The target was an HTH iclR-type domain-containing protein from Caulobacteraceae.

Target sequence: MSVGDQALEPNEKIAAIVTAELLLRIACSMNKEFGADYNGFIVYLTILATGVGRVFRADGFDPSVDPDLVGLVNAQGISRAGVSRTTGIPKETVRRKVEDLIARGLVRESSKDGSLKPNFEAPAPNFTDHIARNTISIRRFAHELRRHAGMEF

Starting nanobody, numbered sequentially along the chain: QVQLQESGGGLVQPGGSLRLSCAASGRTSSLGMMGWFRQAPGKGREFVASILGLNGNKDYTDSVKGRFTISRDNAKNTMYLQMNNLKPEDTATYYCARSYGSYLDRNPSQYDHWGQGTQVTVSS

A model of the two together, with the target as the first chain:
Amino acid sequence: MSVGDQALEPNEKIAAIVTAELLLRIACSMNKEFGADYNGFIVYLTILATGVGRVFRADGFDPSVDPDLVGLVNAQGISRAGVSRTTGIPKETVRRKVEDLIARGLVRESSKDGSLKPNFEAPAPNFTDHIARNTISIRRFAHELRRHAGMEF
Amino acid sequence: QVQLQESGGGLVQPGGSLRLSCAASGRTSSLGMMGWFRQAPGKGREFVASILGLNGNKDYTDSVKGRFTISRDNAKNTMYLQMNNLKPEDTATYYCARSYGSYLDRNPSQYDHWGQGTQVTVSS
């Protein structure tokens, strides 16, 4: 499907505006928790998201069977080189950010192969705050889409 | 079930070009990693190139950089590998692969689905 130059439908315009508000709330949360360390945040998200596609989009995922999501997310890790290739952030910068994330207890490194995974077993205090704020932001986003763009969830 | 089908292989002279295609059917992730690997006789599978659906970022092994270009057409659910200035060393069976993971990785174990392969032979 090609991107046309036609005007957006009114509800699409509203959804774009509501999406911008979500992005602002996330960006402000990022700034509060990571300061000006944008690269550190992106490196962290990349590591956190490594298993998401396998857990949620692969055959065999069934949340009604009470899955161990922490175990499933942690089944695959990503290398520092993989983070660099995925994000475009230089390898040396990735190395320094990973060292910081490990020191902060947000990321752990497998002794088996050096792969990087989120640390759900002993989360640092700011990790819990991130989850809580993101949950609130997502609920607000869904409410605004329903109210102003007529979208149901 | 995701199924992948390669096409476009064949016999070509050194310096020639080929374009490989990989058509996917079934439920695929538009955000996932897609890649090309190759296997010469008696060798293991070697990473060639990948593209990430999430952001369009691409990765190439050093020996093909500047000669090969990976691309995709979401409307046709098809990935391509344009191979220019082909060398005898490029002779191999080429496999396409897809991963549900939204990150780039060269390790074959990170890919969930594989095609059957298409032969590329570069010979004078």
């Amino acid at each position: 499907m090609s991107v046309g130059d036609q005007a957006l439908e009114p509800n699409e315009k509203i959804a774009a505006i509501v999406t911008a508000e979500l992005l602002l709330r996330i960006a402000c949360s990022m700034n509060k928790e990571f300061g000006a360390d944008y690269n550190g945040f992106i490196v962290y998200l990349t590591i956190l998201a490594t298993g998401v596609g396998r857990v949620f989009r692969a055959d065999g995922f069934d949340p009604s069977v009470d899955p161990d999501l922490v175990g499933l997310v942690n089944a695959q890790g990503i290398s520092r080189a993989g983070v660099s290739r995925t994000t475009g952030i230089p390898k040396e910068t990735v190395r320094r950010k990973v060292e910081d994330l490990i020191a902060r207890g947000l990321v752990r490194e497998s002794s088996k192969d050096g792969s990087l995974k989120p640390n759900f077993e002993a989360p640092a205090p700011n990790f819990t705050d991130h989850i809580a704020r993101n949950t609130i932001s997502i609920r607000r986003f869904a409410h605004e889409l329903r109210r102003h763009a007529g979208m149901e969830f | 079930q995701v199924q992948l089908q390669e096409s476009g292989g064949g016999l070509v002279q050194p310096g020639g070009s080929l374009r490989l295609s990989c058509a996917a059917s079934g439920r695929t992730s538009s955000l996932g990693m897609m890649g090309w690997f190759r296997q010469a006789p008696g060798k293991g599978r070697e990473f060639v190139a990948s593209i990430l659906g999430l952001n369009g970022n691409k990765d190439y092994t050093d020996s093909v950089k500047g000669r090969f270009t990976i691309s995709r057409d979401n409307a046709k659910n098809t990935m391509y590998l344009q191979m220019n200035n082909l060398k005898p060393e490029d002779t191999a069976t080429y496999y396409c692969a897809r991963s549900y993971g939204s990150y780039l990785d060269r390790n074959p174990s990170q890919y969930d689905h594989w095609g059957q392969g298409t032969q590329v032979t570069v010979s004078s």

All structures and effects here were computed, with each outcome drawn from a comparison of predicted interfaces and nothing measured.

The first mutant combined N57R, Q110N and D112A, and its predicted engagement of the target fell far below the starting design's. Originally, binder Asn57 in CDR2 hydrogen-bonded to the backbone of target Thr86. In CDR3, Gln110 hydrogen-bonded to target Arg54 and Gln76, and Asp112 formed a salt bridge with Arg54. The mutant could not be placed reliably. Removing an acid and adding an arginine may have been a poor match for this arginine-rich surface.

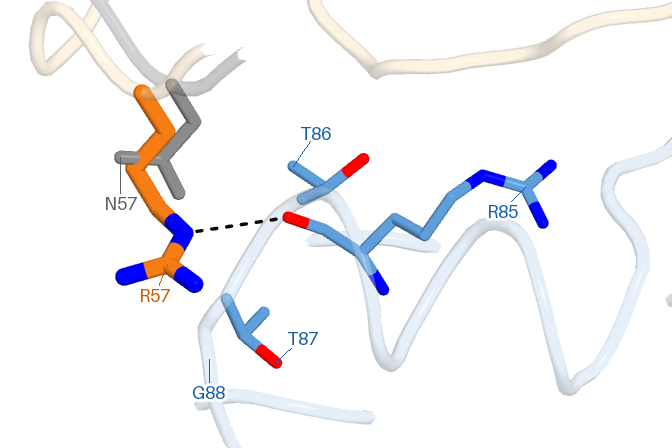
N57R beside target Arg85, Thr86, Thr87 and Gly88, with the old side chain gray, the new one orange and target residues blue. In every panel, a dashed line is a polar contact in that particular model; the text counts only contacts that most of the models share.

Swapped into the starting design, L52Y, G101L and R106K severely impaired predicted binding. Binder Leu52 and Gly101 had only grazed target Thr86 and Thr50, respectively, while Arg106 lay against the like-charged target Arg85. No dependable pose emerged. Lysine kept the positive charge, and the larger side chains at 52 and 101 may have lacked room.

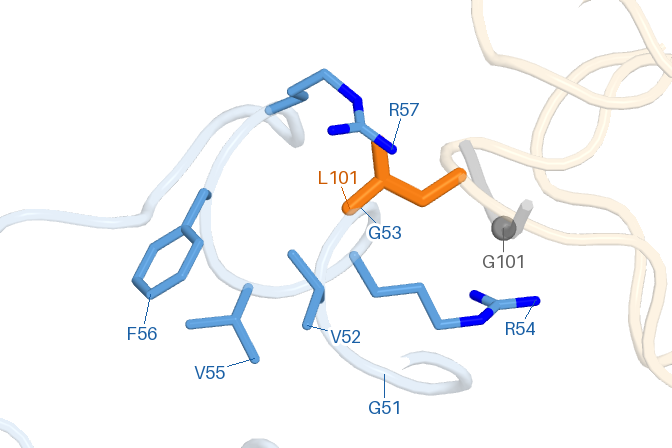
G101L laid onto the earlier design's pose, with target residues Gly51 through Arg57.

The L31D, L104Q form of the binder was predicted to grip the target more tightly, and it became the current lead. Position 31 in CDR1 made no lasting contact with either side chain. In CDR3, Gln104 did what leucine had done, resting on target Arg85 and hydrogen-bonding through its backbone to Thr86. Binder Asp59 stopped packing against Arg85. These contacts did not explain the gain.

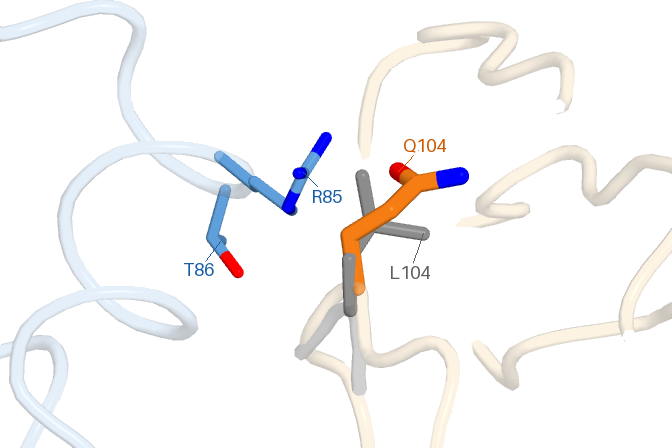
L104Q with target Arg85 and Thr86.

The Q110F, D112V mutant was predicted to bind less avidly than the current lead. Binder Gln110 had lain against target Gln76, with its backbone bonded to Arg54, and Asp112 had paired with that same arginine. The new pose was uncertain. Valine cannot form a salt bridge, which may have mattered while the binder sat in this orientation.

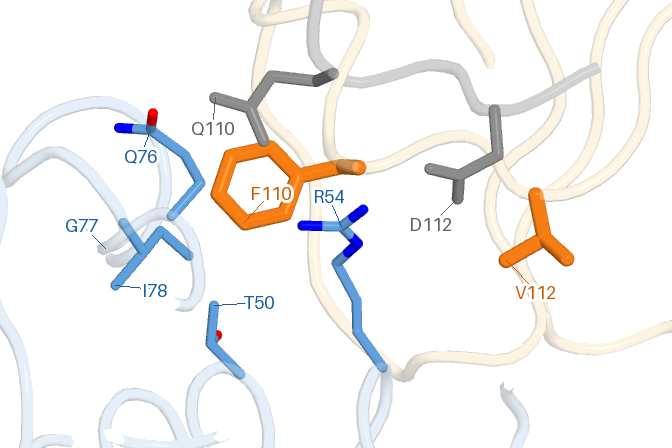
Q110F and D112V with target Thr50, Arg54, Gln76, Gly77 and Ile78.

My read on R27N with N57Y was a large predicted loss in affinity. Binder Arg27 in CDR1 had no persistent contact, whereas Asn57 hydrogen-bonded to the backbone of target Arg85 and Thr86. The model found no convincing placement. I suspected position 57, since a long aromatic side chain cannot easily reproduce the bonds of a short amide.

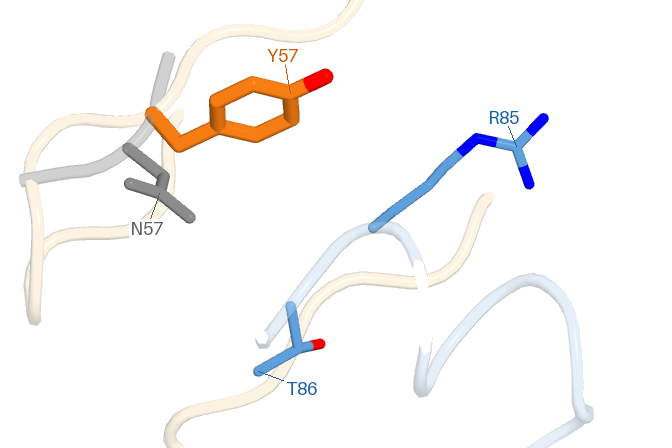
N57Y with target Arg85 and Thr86.

With Y103N and D105Y, the binder was predicted to grip far worse. Its Tyr103 had packed against target Thr50, Ile78 and Thr86, while Asp105 brushed Ser79 and Gly82. The mutant had no trustworthy pose. The pair took a ring from a well-packed CDR3 site and added one beside small target residues, and either change could have been costly.

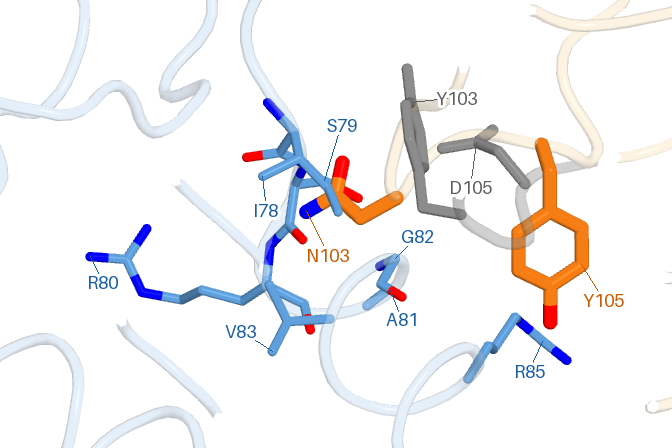
Y103N and D105Y laid onto the earlier design's pose, with target Ile78 through Val83 and Arg85.

The computed effect of N57Y with Q104T on target engagement was a steep drop. Both binder positions had held target Arg85 and Thr86, Asn57 by bonding to their backbone and Gln104 by packing and a backbone bond of its own. No reliable complex was obtained. Tyrosine at 57 was again implicated, though branched threonine might also have disturbed CDR3.

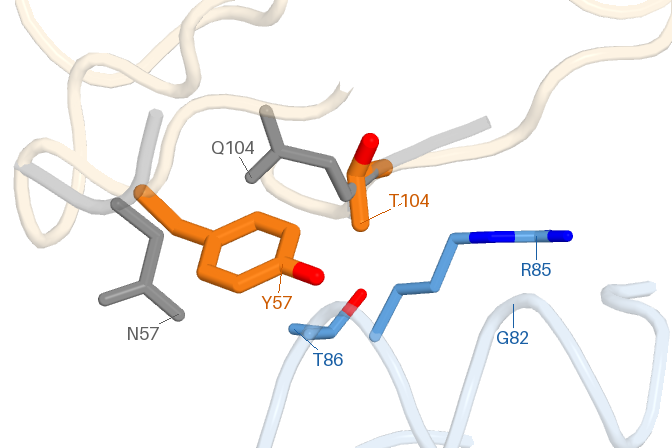
Q104T and N57Y with target Gly82, Arg85 and Thr86.

Swapped into the current lead, Y100W, S102F and Q110F greatly boosted predicted binding, and all three were carried forward. The pose shifted. Binder Tyr100 had lain on target Arg54, Arg57 and Ala58, whereas Trp100 covered Gly53, Arg54 and Gln76. Phe102 packed against target Thr86, which serine had only skimmed. Phe110 gave up glutamine's backbone bond to Arg54 but spread over target Thr50, Gln76, Gly77 and Ile78.

Elsewhere, binder Tyr103 left target Ile78 and Thr86 for Thr46 and Ala49, Asp59 regained its packing on Arg85, and Asp112 lost its salt bridge. Broad rings plausibly suited this surface because glycine, alanine and threonine let them lie close to the target. Q110F had earlier been part of a losing pair, so the credit belonged to the combination.

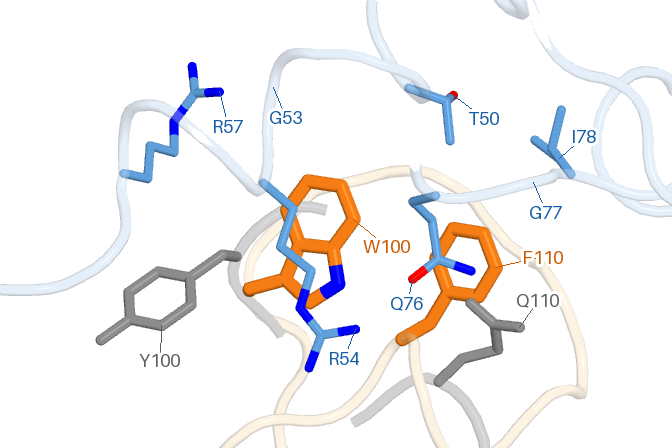
Y100W and Q110F with target Thr50, Gly53, Arg54, Arg57, Gln76, Gly77 and Ile78.

The G53L, D112V form was expected to grip about as tightly as the current lead, which stayed in place. Binder position 53 in CDR2 had no regular contact before or after, and Val112 merely brushed target Arg54. With the salt bridge already gone in the shifted pose, Asp112 apparently had little left to lose.

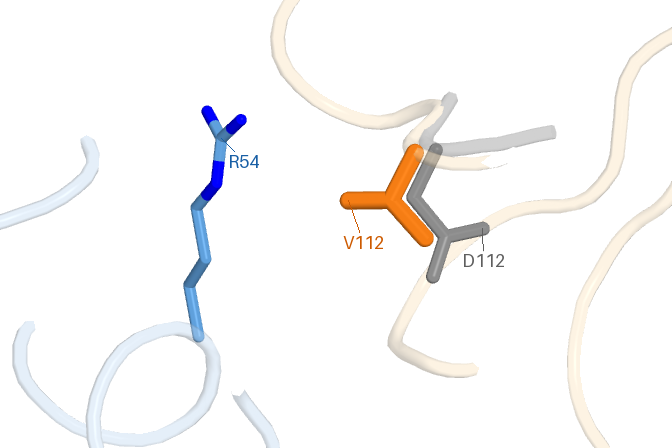
D112V with target Arg54.

The L52M, Y103G, R106E mutant was expected to bind far less avidly. Binder Met52 packed on target Thr86 more fully than leucine had, and Glu106 turned a like-charge encounter with Arg85 into a salt bridge. However, Gly103 abandoned tyrosine's packing on target Thr46, Ala49 and Thr50. Binder Trp100 also slid from target Gly53 and Gln76 toward Arg57, and Asn57 lost its backbone partner. Losing the ring at 103 probably outweighed the better charge match.

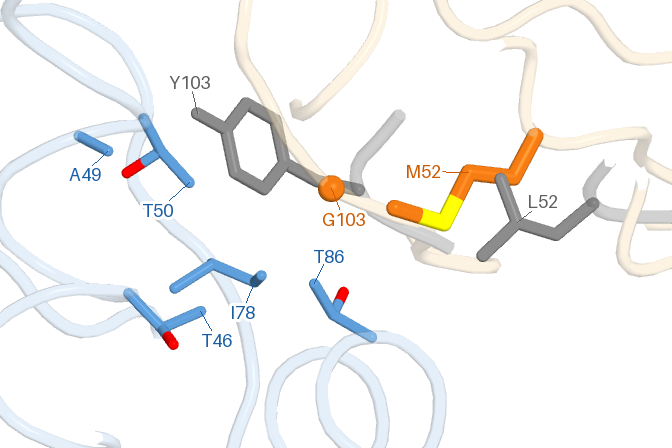
Y103G and L52M with target Thr46, Ala49, Thr50, Ile78 and Thr86.

For W100Y with F110E, the prediction pointed to a large loss in affinity. Binder Tyr100 rested on target Arg57 in place of tryptophan's Gly53, Arg54 and Gln76. Glu110 made only glancing contact where phenylalanine had packed, and no salt bridge formed despite the nearby target Arg54. Binder Tyr103 also came off target Thr46. This patch seemed to favor nonpolar coverage over complementary charge.

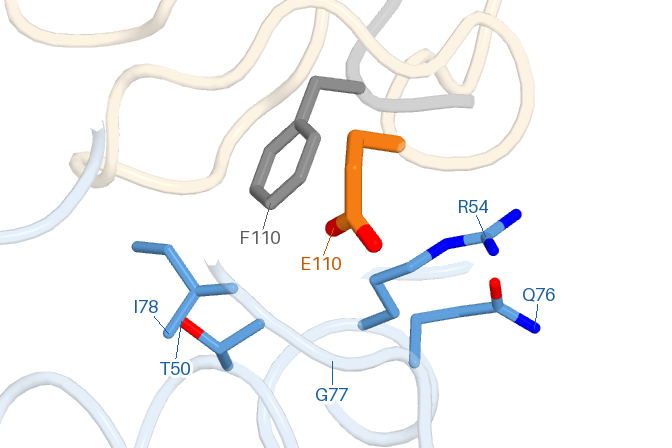
F110E with target Thr50, Arg54, Gln76, Gly77 and Ile78.

With N57W, R106W and S109H, the modelled grip was far worse. Binder Trp57 lay across target Thr86, Thr87 and Gly88 but lacked asparagine's bond to the Arg85 backbone. Trp106 packed on Arg85. His109 in CDR3 kept serine's backbone bond to target Arg54 but replaced its hydrogen bond to Gln76 with packing. Binder Trp100 moved off target Gly53 and Arg54. The added bulk may have displaced better contacts than it made.

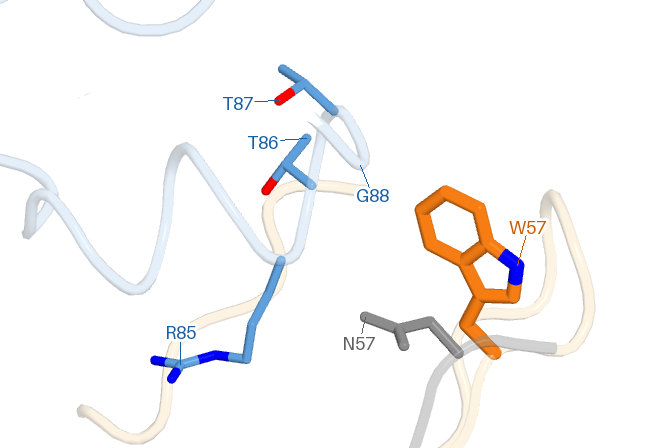
N57W with target Arg85, Thr86, Thr87 and Gly88.

Under D59E and F110Y, predicted target engagement was sharply reduced. Binder Asp59 in CDR2 had salt-bridged target Arg85, and Phe110 had fitted against Thr50, Gln76, Gly77 and Ile78. Although both swaps were conservative, the mutant could not be positioned with confidence. An extra methylene or hydroxyl may have been too much for a close fit.

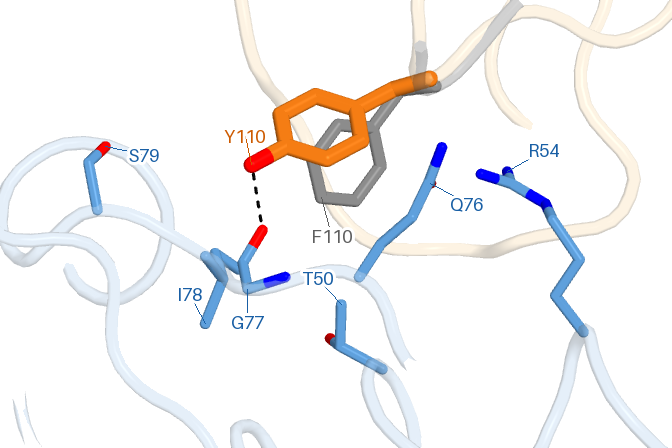
F110Y with target Thr50, Arg54 and Gln76 through Ser79.

Introduced into the current lead, D59G and S109W impaired predicted binding. Binder Gly59 lost both the packing and the salt bridge with target Arg85, and nearby Asn57 lost its hydrogen bond. Trp109 kept the backbone bond to target Arg54 and packed on Arg54, Ala75 and Gln76, but serine's hydrogen bond to Gln76 disappeared. The extra packing apparently did not repay the lost polar contacts.

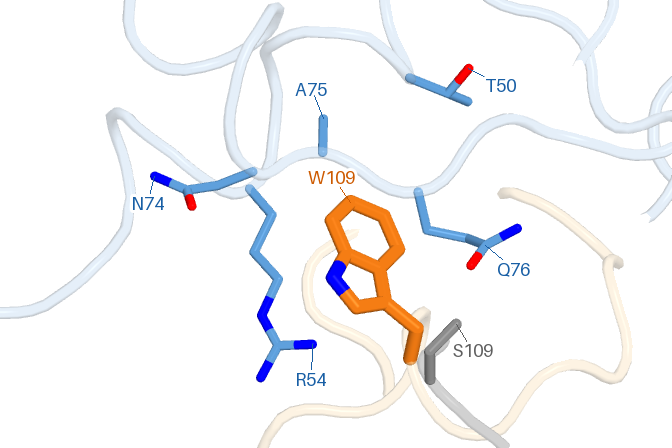
S109W with target Thr50, Arg54, Asn74, Ala75 and Gln76.

The W100Y, F102Y form was predicted to grip far less tightly. Binder Tyr100 moved to target Arg57 and Ala58 and hydrogen-bonded to the target's Asp59. Tyr102 left target Thr86 to pack and bond with Arg57. Binder Asp112 recovered its salt bridge to Arg54, but Tyr103 lost target Thr46, Asp105 lost Ile78, and Ser109 lost its bond to Gln76. The hydroxyls may have drawn CDR3 toward new polar partners at the expense of its fit.

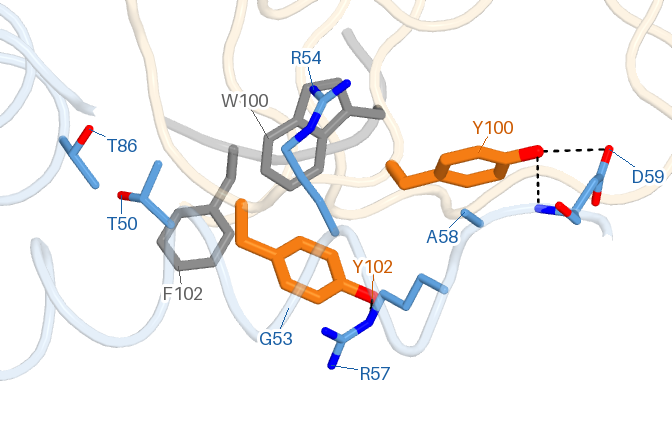
W100Y and F102Y with target Thr50, Gly53, Arg54, Arg57, Ala58, Asp59 and Thr86.

The best design overall carried L31D, Y100W, S102F, L104Q and Q110F. Its predicted binding was far better than the starting design's, with a moderately confident interface.

Final sequence: QVQLQESGGGLVQPGGSLRLSCAASGRTSSDGMMGWFRQAPGKGREFVASILGLNGNKDYTDSVKGRFTISRDNAKNTMYLQMNNLKPEDTATYYCARSWGFYQDRNPSFYDHWGQGTQVTVSS

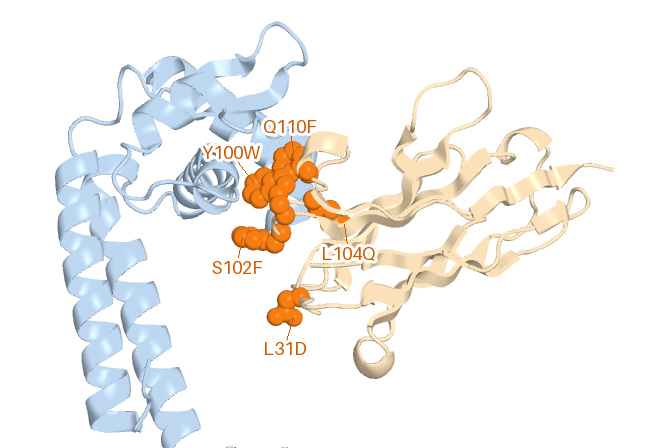
The whole final complex, with the target pale blue, the binder pale orange and side chains that differ from the start as orange spheres.

The predictions favored an aromatic CDR3: Trp100 over target Gly53, Arg54 and Gln76, Phe102 on Thr86, Tyr103 on Thr46, Ala49 and Thr50, and Phe110 across Thr50 and the Gln76 to Ile78 loop. Around these rings they favored compact polar binder residues, with Asn57 bonding to the backbone of target Arg85, Asp59 pairing with its charge, Asp105 bonding to Ser79 and Ser109 to Gln76. Binder Gln104 added packing on Arg85 and backbone bonds to Arg85 and Thr86, while positions 53 and 112 appeared tolerant in the final pose.

The models disfavored mutants with bulky residues at binder 57 or 109, no ring at 103, a longer or missing acid at 59, or glutamate at 110. Tyrosine in place of Trp100, Phe102 or Phe110 also fared poorly, and new salt bridges did not rescue mutants that lost aromatic packing. Because every swap was made alongside others, these preferences remained inferences about individual positions.